A binder for this site on a Burkholderiales thioesterase family protein has a mixed surface to satisfy: a strand offering backbone hydrogen bonds, charged side chains that are costly to strip of water, and hydrophobic patches on nearby helices. The binder here is a nanobody, with residues numbered sequentially along each chain rather than by an antibody convention.

Target: MLKLVDDGSPPGPVLFEAVLPVRWGDLDADGHVNNTVMLRYAEEARMQWAAALKLQAEAPDRMPVVAAIACSFHAPVHHPATLRIRVSCSRVGRSSLDLTFAIDALEANAARSCATAYAVWVWVDQATRKSVPIPAPLRALCETPLPA

Starting nanobody: QVQLQESGGGLVQAGGSLRLSCAASGRSLSTYAVGWFRQAPGKEREFVAAISSDGGTTKYVDSVKGRFTISRDNSKNTVYLEMNSLKPEDTAVYYCGAFMANIGVKSKPSEYRYWGQGTQVTVSS

Folding the sequences together gives this model.
Amino acid sequence: MLKLVDDGSPPGPVLFEAVLPVRWGDLDADGHVNNTVMLRYAEEARMQWAAALKLQAEAPDRMPVVAAIACSFHAPVHHPATLRIRVSCSRVGRSSLDLTFAIDALEANAARSCATAYAVWVWVDQATRKSVPIPAPLRALCETPLPA
Amino acid sequence: QVQLQESGGGLVQAGGSLRLSCAASGRSLSTYAVGWFRQAPGKEREFVAAISSDGGTTKYVDSVKGRFTISRDNSKNTVYLEMNSLKPEDTAVYYCGAFMANIGVKSKPSEYRYWGQGTQVTVSS
């Protein structure tokens, strides 16, 4: 069960940080970033993280799929703005990761918590689509606190 | 997992120069921001300099500006700290830290996930 625990802080070590601009086209008719676009910022951060880890090349026999997403909204986001998305892992299962995305707006002298997004990332066999274990290097990143 | 190894420390006279290296293994540093920190005996680890993963952003503590230069060479998977005009107060163990990010740098040690073992820099009068 995905739990929406939300004080704006990452629930564990930050595994990746993405800084992304808010685009004009991200706005709703009321002049704020559309709530569903917040999920797309989390998706972008997750995919940049996956590329940095070279997951496609290192585990070509399996693929991740998103089994669940959620978002808790703390404050509206305007344009122009720059967002910081910090990716953490709150649970490591056999074939799944629970990911948390702390989304902040970067202001001149502070960061303001705007949203927290959540995703359940499940690994499946490329051909059969049955669940398979998380790639070993990714599991190690999410479980291991620090190298010696 | 990335593993970091510092080198290039040593004993040098005041006014001298050293170049520290932070070499990485296990993963490419190209997606990591890297920071140099230093720790004198009995003191907390303090920020010295940082460079973003793409090299486009650098940050220095005021006391080293104009004397120290941070740079990176991704082909060698290494980040450097060139230290010129060294002073006795620069004496410390120097550590490199890294965290994964698309851009940006941090100055707090708590925000760096991976650390090397440190290299001693001693500046004599």

All structures and binding outcomes here are computed, and none has been checked by experiment. Each design is built on and compared with the reference, the best design so far. Replacements are always in the nanobody, and the partners they touch belong to the target.

## Design 1

In CDR1, Thr31 rests on the target's Ala52. In CDR3, Asn102 hydrogen-bonds to Gln48 and the backbones of Glu17 and Val19, while Lys106 forms a salt bridge with Glu17. Does T31S/N102L/K106R bind more or less avidly than the starting reference?

Prediction: Far less avidly. No reliable complex emerges. Leucine cannot make asparagine's side-chain hydrogen bonds, a plausible but unisolated cause.

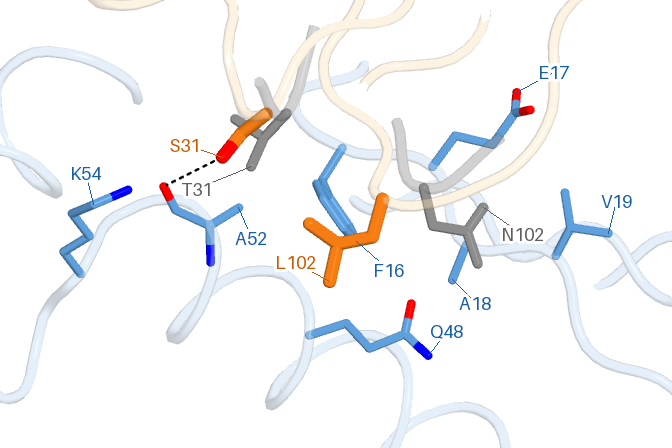
N102L and T31S near the target's Glu17, Val19, Gln48 and Ala52, with old side chains gray, new ones orange and target residues blue. Throughout, dashed lines are the polar contacts of just the one model drawn; the text counts only contacts that most of the models share.

## Design 2

CDR1's Arg27 hydrogen-bonds to the target's Leu53 backbone, Thr31 touches Ala52, and CDR3's Met100 lies against Phe16, Ala52 and Leu53. Does R27K/T31R/M100R damage binding?

Prediction: It does, severely. The model finds no convincing placement, perhaps because two new charges meet a hydrophobic patch.

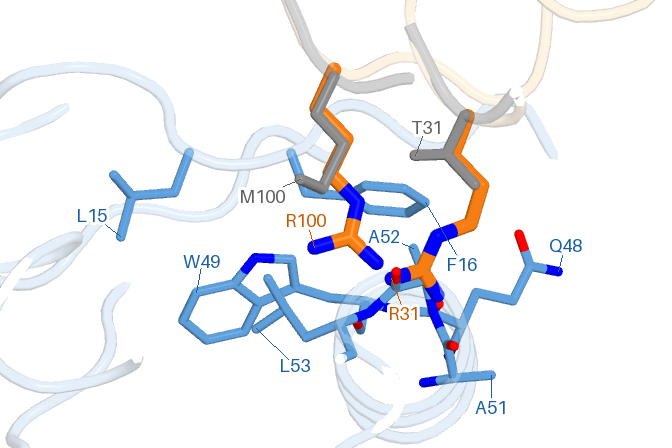
M100R and T31R, overlaid on the earlier pose, near the target's Phe16, Ala52 and Leu53.

## Design 3

Ile103 in CDR3 leans on the target's Val19. Would I103A hurt the nanobody's grip?

Prediction: No, it would improve it. Ala103 still touches Val19, so the extra bulk seems unnecessary, though the contacts do not explain the gain. This design becomes the reference.

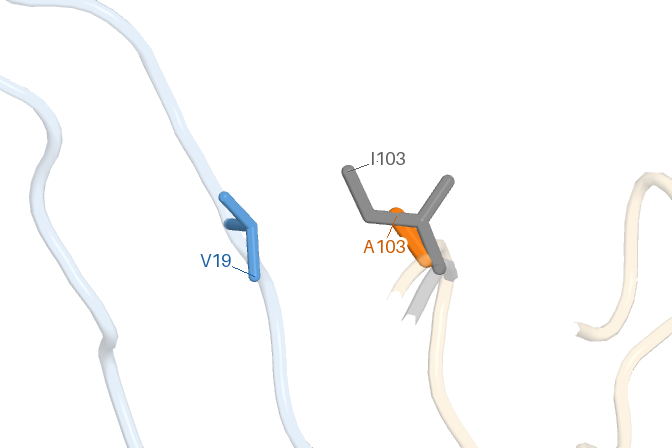
I103A beside the target's Val19.

## Design 4

Arg27 holds the target's Leu53, Asn102 bonds to the strand and Gln48, and CDR3's Tyr114 grazes Leu141. If the nanobody carried R27I/N102F/Y114H, would binding get stronger?

Prediction: No, it would weaken sharply. The pose becomes uncertain. Neither isoleucine nor phenylalanine can supply the side-chain hydrogen bonds given up, which may be why.

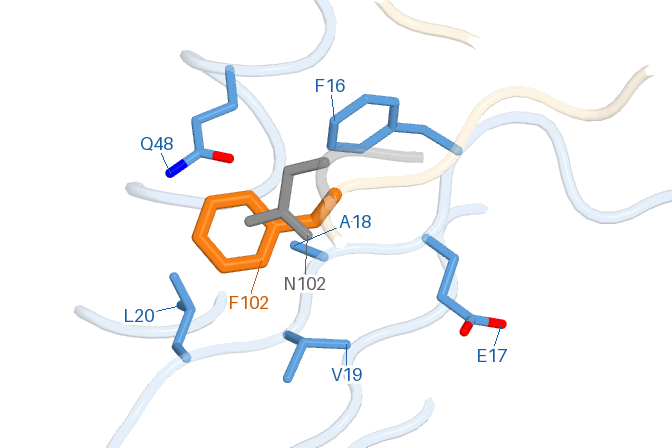
N102F, overlaid on the earlier pose, near the target's Glu17, Val19 and Gln48.

## Design 5

Met100 and Asn102 both pair with the target's Glu17 backbone, while CDR3's Lys108 has no lasting partner. How does M100I/N102S/K108R compare with the reference in affinity?

Prediction: It falls far short. No dependable contacts can be assigned. Serine may be too short to replace asparagine, and branched isoleucine may fit poorly where methionine bends.

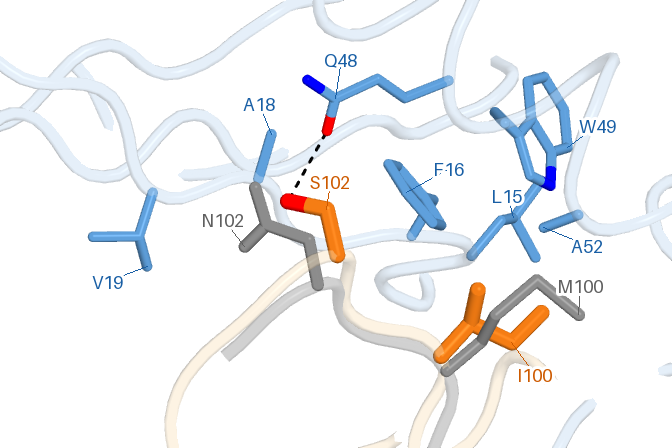
N102S and M100I near the target's Phe16, Val19, Gln48 and Ala52.

## Design 6

Arg27 contacts the target's Leu53, and Asn102 its strand. CDR3's Arg113 hydrogen-bonds to the backbones of Leu141 and Thr144 and lies against Leu146. Does R27K/N102L/R113A retain, exceed or fall short of the reference's binding?

Prediction: It falls well short. The complex is unresolved, possibly because hydrogen bonding is disturbed at several separate places.

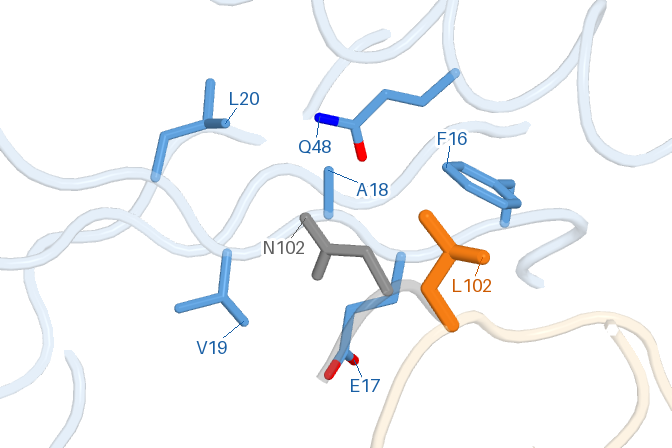
N102L near the target's Glu17, Ala18, Val19 and Gln48.

## Design 7

Arg27 meets the target's Leu53, CDR3's Ala101 touches Glu17, and Asn102 bonds along the same strand. Does R27V/A101Y/N102I bind more or less avidly than the reference?

Prediction: Much less avidly. No trustworthy pose results. A large ring beside a branched, nonpolar residue could prevent close backbone pairing.

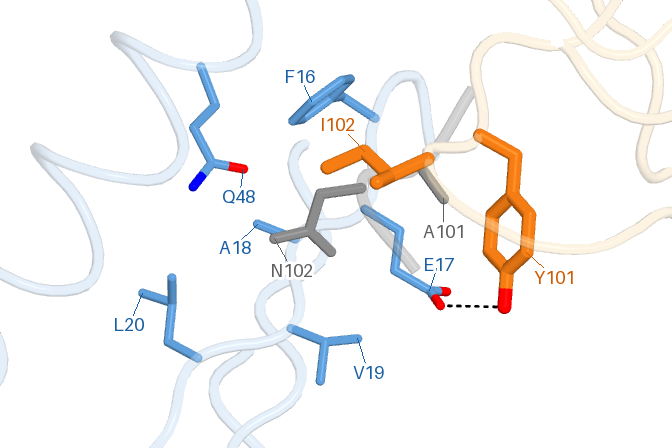
N102I and A101Y near the target's Glu17, Ala18 and Val19.

## Design 8

Lys106 pairs with the target's Glu17, Arg113 bonds to Leu141 and Thr144, and Tyr114 brushes Leu141. Does K106Y/R113K/Y114D damage binding?

Prediction: It does; binding suffers heavily. The model cannot settle on an arrangement. Lysine offers fewer hydrogen-bond donors than arginine, and aspartate puts charge near a leucine; either might contribute.

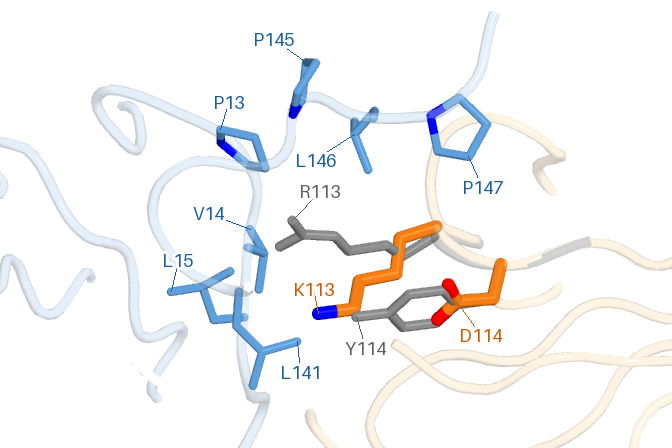
R113K and Y114D, overlaid on the earlier pose, near the target's Leu141 and Leu146.

## Design 9

Thr31 touches the target's Ala52, Ala103 touches Val19, and Arg113 bonds to the Leu141 and Thr144 backbones. Would T31W/A103Y/R113M hurt the grip?

Prediction: Yes, it would weaken binding. Trp31 reaches Phe16 and Gln48 as well as Ala52, and Tyr103 stays on Val19. Met113 lies against Leu15, Leu141 and Leu146 without arginine's hydrogen bonds. The added packing apparently fails to repay that loss, though the larger rings may also cost something.

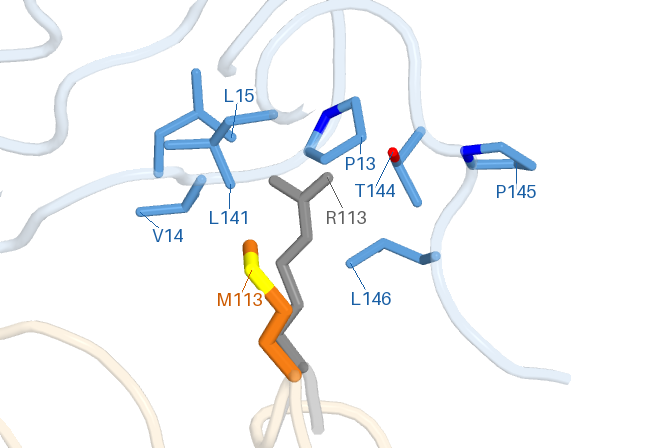
R113M near the target's Leu15, Leu141, Thr144 and Leu146.

## Design 10

Thr31 sits against the target's Ala52. With T31S alone, would binding get stronger?

Prediction: No, it would stay about the same. Ser31 keeps the contact, suggesting that threonine's methyl group adds little and that this replacement was not the trouble in design 1. The reference is unchanged.

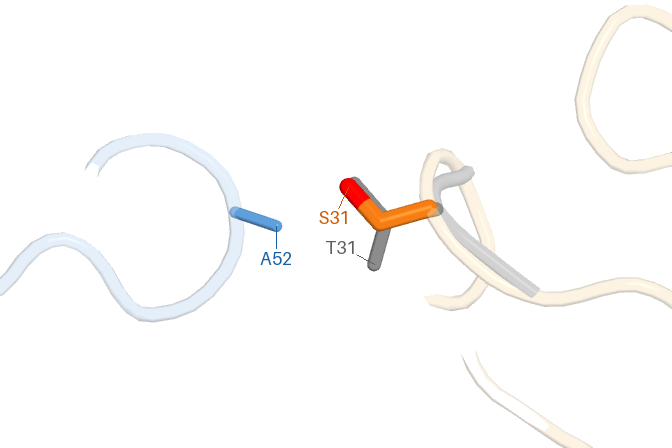
T31S beside the target's Ala52.

## Design 11

Asn102 bonds to the target's strand, Lys106 to Glu17, and Arg113 to Leu141 and Thr144. How does N102L/K106Y/R113V compare with the reference in affinity?

Prediction: It trails by a wide margin. No credible complex forms in the model, perhaps because three polar contact points become largely hydrophobic together.

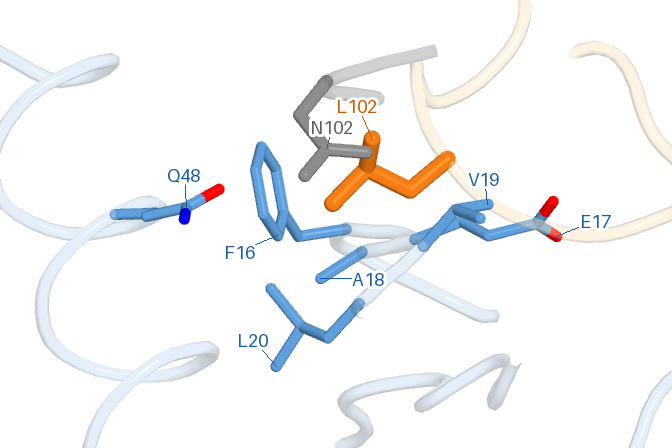
N102L, overlaid on the earlier pose, near the target's Glu17, Val19 and Gln48.

## Design 12

CDR3's Phe99 and Tyr112 have no steady partners. Lys106 pairs with the target's Glu17 but also sits near the like charge of Arg84. Does F99Y/K106P/Y112F retain, exceed or fall short of the reference's binding?

Prediction: It exceeds it. Tyr99 lies against Val14 and Glu17 and hydrogen-bonds to Glu17 and Arg86. Pro106 gives up the salt bridge, and Phe112 skims Pro147. Elsewhere, the nanobody's Glu111 gains a salt bridge with Arg86, while Arg27 loses its packing on Leu53 and Met100 its packing on Ala52.

The new polar network and relief of repulsion near Arg84 could both help, but their shares cannot be separated. All three replacements pass into the new reference.

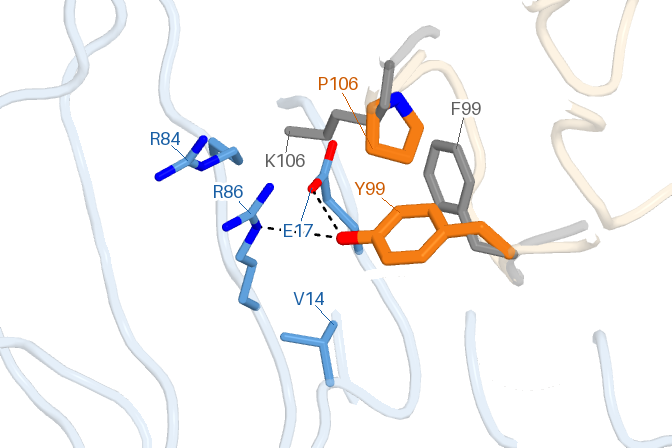
F99Y and K106P near the target's Val14, Glu17, Arg84 and Arg86.

## Design 13

Met100 now rests on the target's Phe16 and Leu53 and pairs with the Glu17 backbone. Does M100Y bind more or less avidly than the reference?

Prediction: Far less avidly. This single replacement leaves no reliable pose. The patch probably suits a slender, flexible hydrophobic chain better than a rigid ring, consistent with the earlier losses involving arginine and isoleucine here.

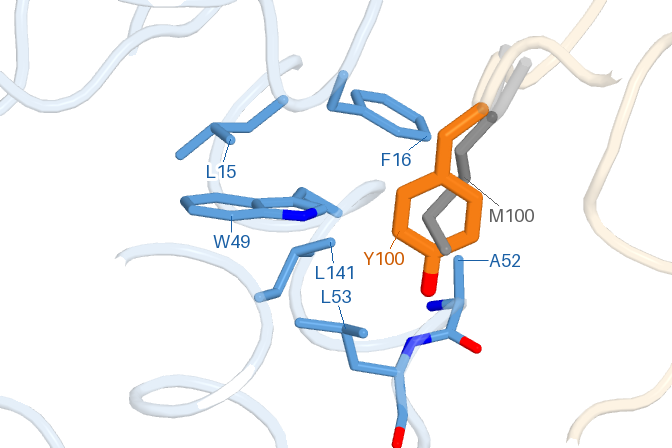
M100Y near the target's Phe16, Trp49, Ala52 and Leu53.

## Design 14

Arg27 now only brushes the target's Ala52, Leu53, Glu58 and Pro137. Thr31 touches Ala52, and Ala101 touches Glu17. Does R27K/T31S/A101S damage binding?

Prediction: It doesn't; binding improves. Ser101 adds a hydrogen bond to the Glu17 backbone, Ser31 stays on Ala52, and Lys27 grazes Glu58. Met100 regains Ala52, while Arg113 loses its hydrogen bond to Leu141. Since T31S alone was neutral, the small new hydroxyl at 101 is a plausible contributor, though untested by itself. This design becomes the reference.

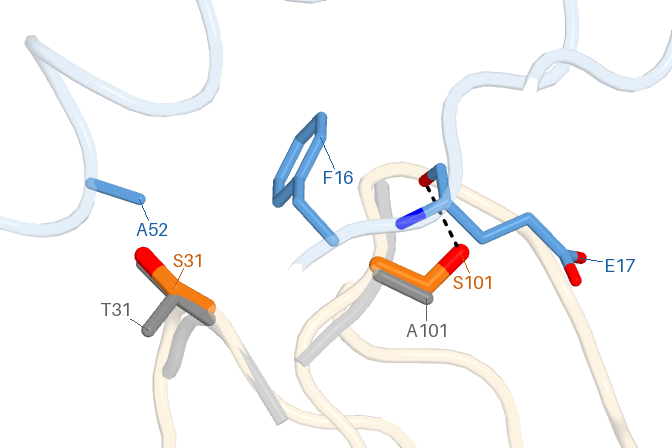
A101S and T31S near the target's Phe16, Glu17 and Ala52.

## Design 15

CDR1's Ala33 makes no lasting contact, while Ser101 and Asn102 both hydrogen-bond to the target's strand. Would A33P/S101A/N102T hurt the grip?

Prediction: Yes, badly. The placement is no longer dependable. Earlier references accommodate Ala101, so suspicion falls more on threonine's shorter reach or on proline distorting the nanobody's backbone.

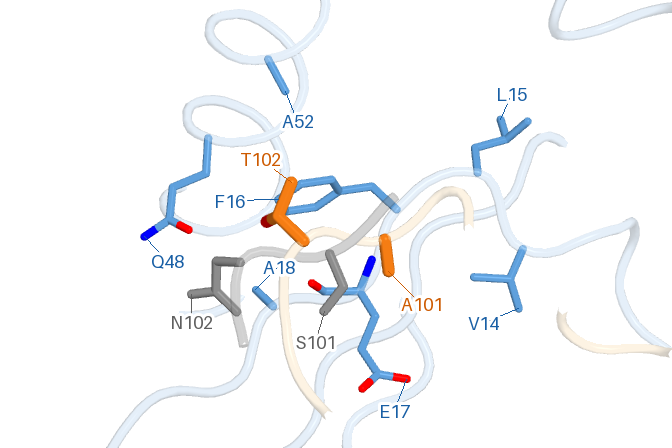
N102T and S101A, overlaid on the earlier pose, near the target's Glu17, Ala18 and Gln48.

## Design 16

Ser101 bonds to the target's Glu17, neighboring Gly104 lightly touches Glu17 and Val19, and Pro106 skims Arg86. With S101Y/G104D/P106W, would binding get stronger?

Prediction: No, it would weaken greatly. The model offers no convincing complex. Two large rings may crowd the loop, and aspartate could repel Glu17.

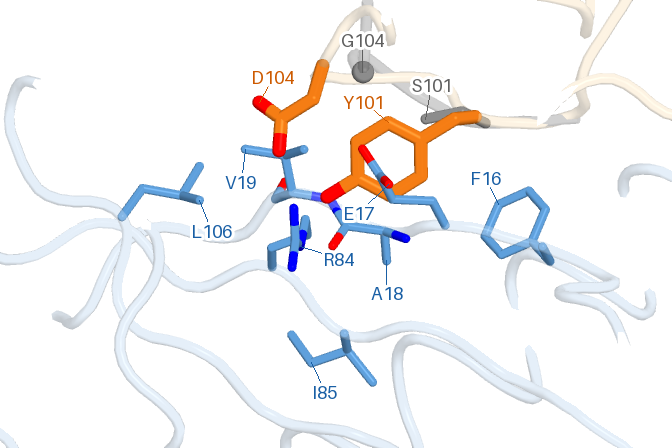
S101Y and G104D, overlaid on the earlier pose, near the target's Glu17, Val19 and Arg84.

## Design 17

Lys27 grazes the target's Glu58, Tyr99 bonds to Glu17 and Arg86, and Pro106 lightly touches Arg86. How does K27R/Y99F/P106K compare with the reference in affinity?

Prediction: It falls far short. Arg27 recovers its hold on Leu53 and forms a salt bridge with Glu58. Lys106 pairs with Glu17 again, close to Arg84, and Arg113 trades packing on Leu141 for a hydrogen bond. Phe99, however, has no steady contact. Losing the tyrosine network and restoring the repulsion seem to outweigh both salt bridges.

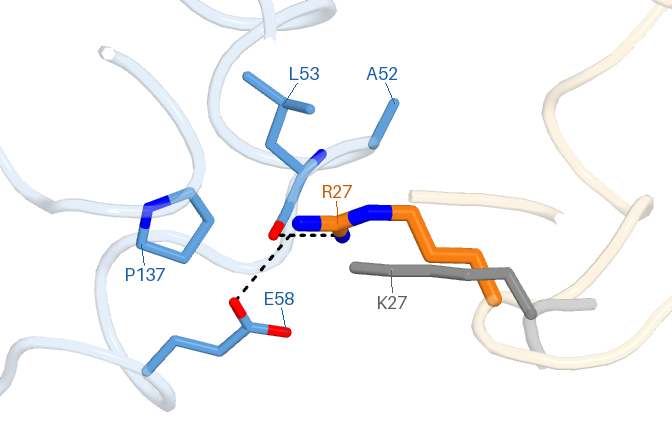
K27R near the target's Leu53 and Glu58.

## What the predictions favor

Design 14 is the best overall. It carries R27K/T31S/F99Y/A101S/I103A/K106P/Y112F, has a confidently modelled interface, and is predicted to bind far better than the starting nanobody.

Final nanobody: QVQLQESGGGLVQAGGSLRLSCAASGKSLSSYAVGWFRQAPGKEREFVAAISSDGGTTKYVDSVKGRFTISRDNSKNTVYLEMNSLKPEDTAVYYCGAYMSNAGVPSKPSEFRYWGQGTQVTVSS

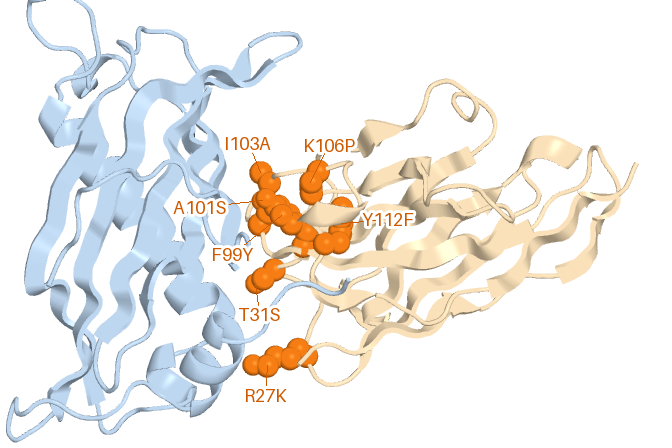
The whole final complex, with the target pale blue, the nanobody pale orange and side chains that differ from the start as orange spheres.

The predictions favor a CDR3 that pairs with the target's strand around Glu17. Nanobody position 99 suits tyrosine, whose hydroxyl reaches Glu17 and Arg86, and 100 suits flexible methionine against Phe16, Ala52 and Leu53. Small side chains serve at 101 and 103: serine for a backbone hydrogen bond, alanine against Val19. Asn102 links the strand to Gln48, and every design replacing it fares far worse, although it is never replaced alone.

Around this core, the modelled interface uses the nanobody's Glu111 against Arg86, Arg113 against Leu141, Thr144 and Leu146, framework Trp115 against Pro147, and a small residue at 31 against Ala52. The predictions argue against tyrosine at 100 and, less directly, against bulk at 101, trading hydrogen-bonding side chains for hydrophobic ones, and placing positive charge near the target's Arg84.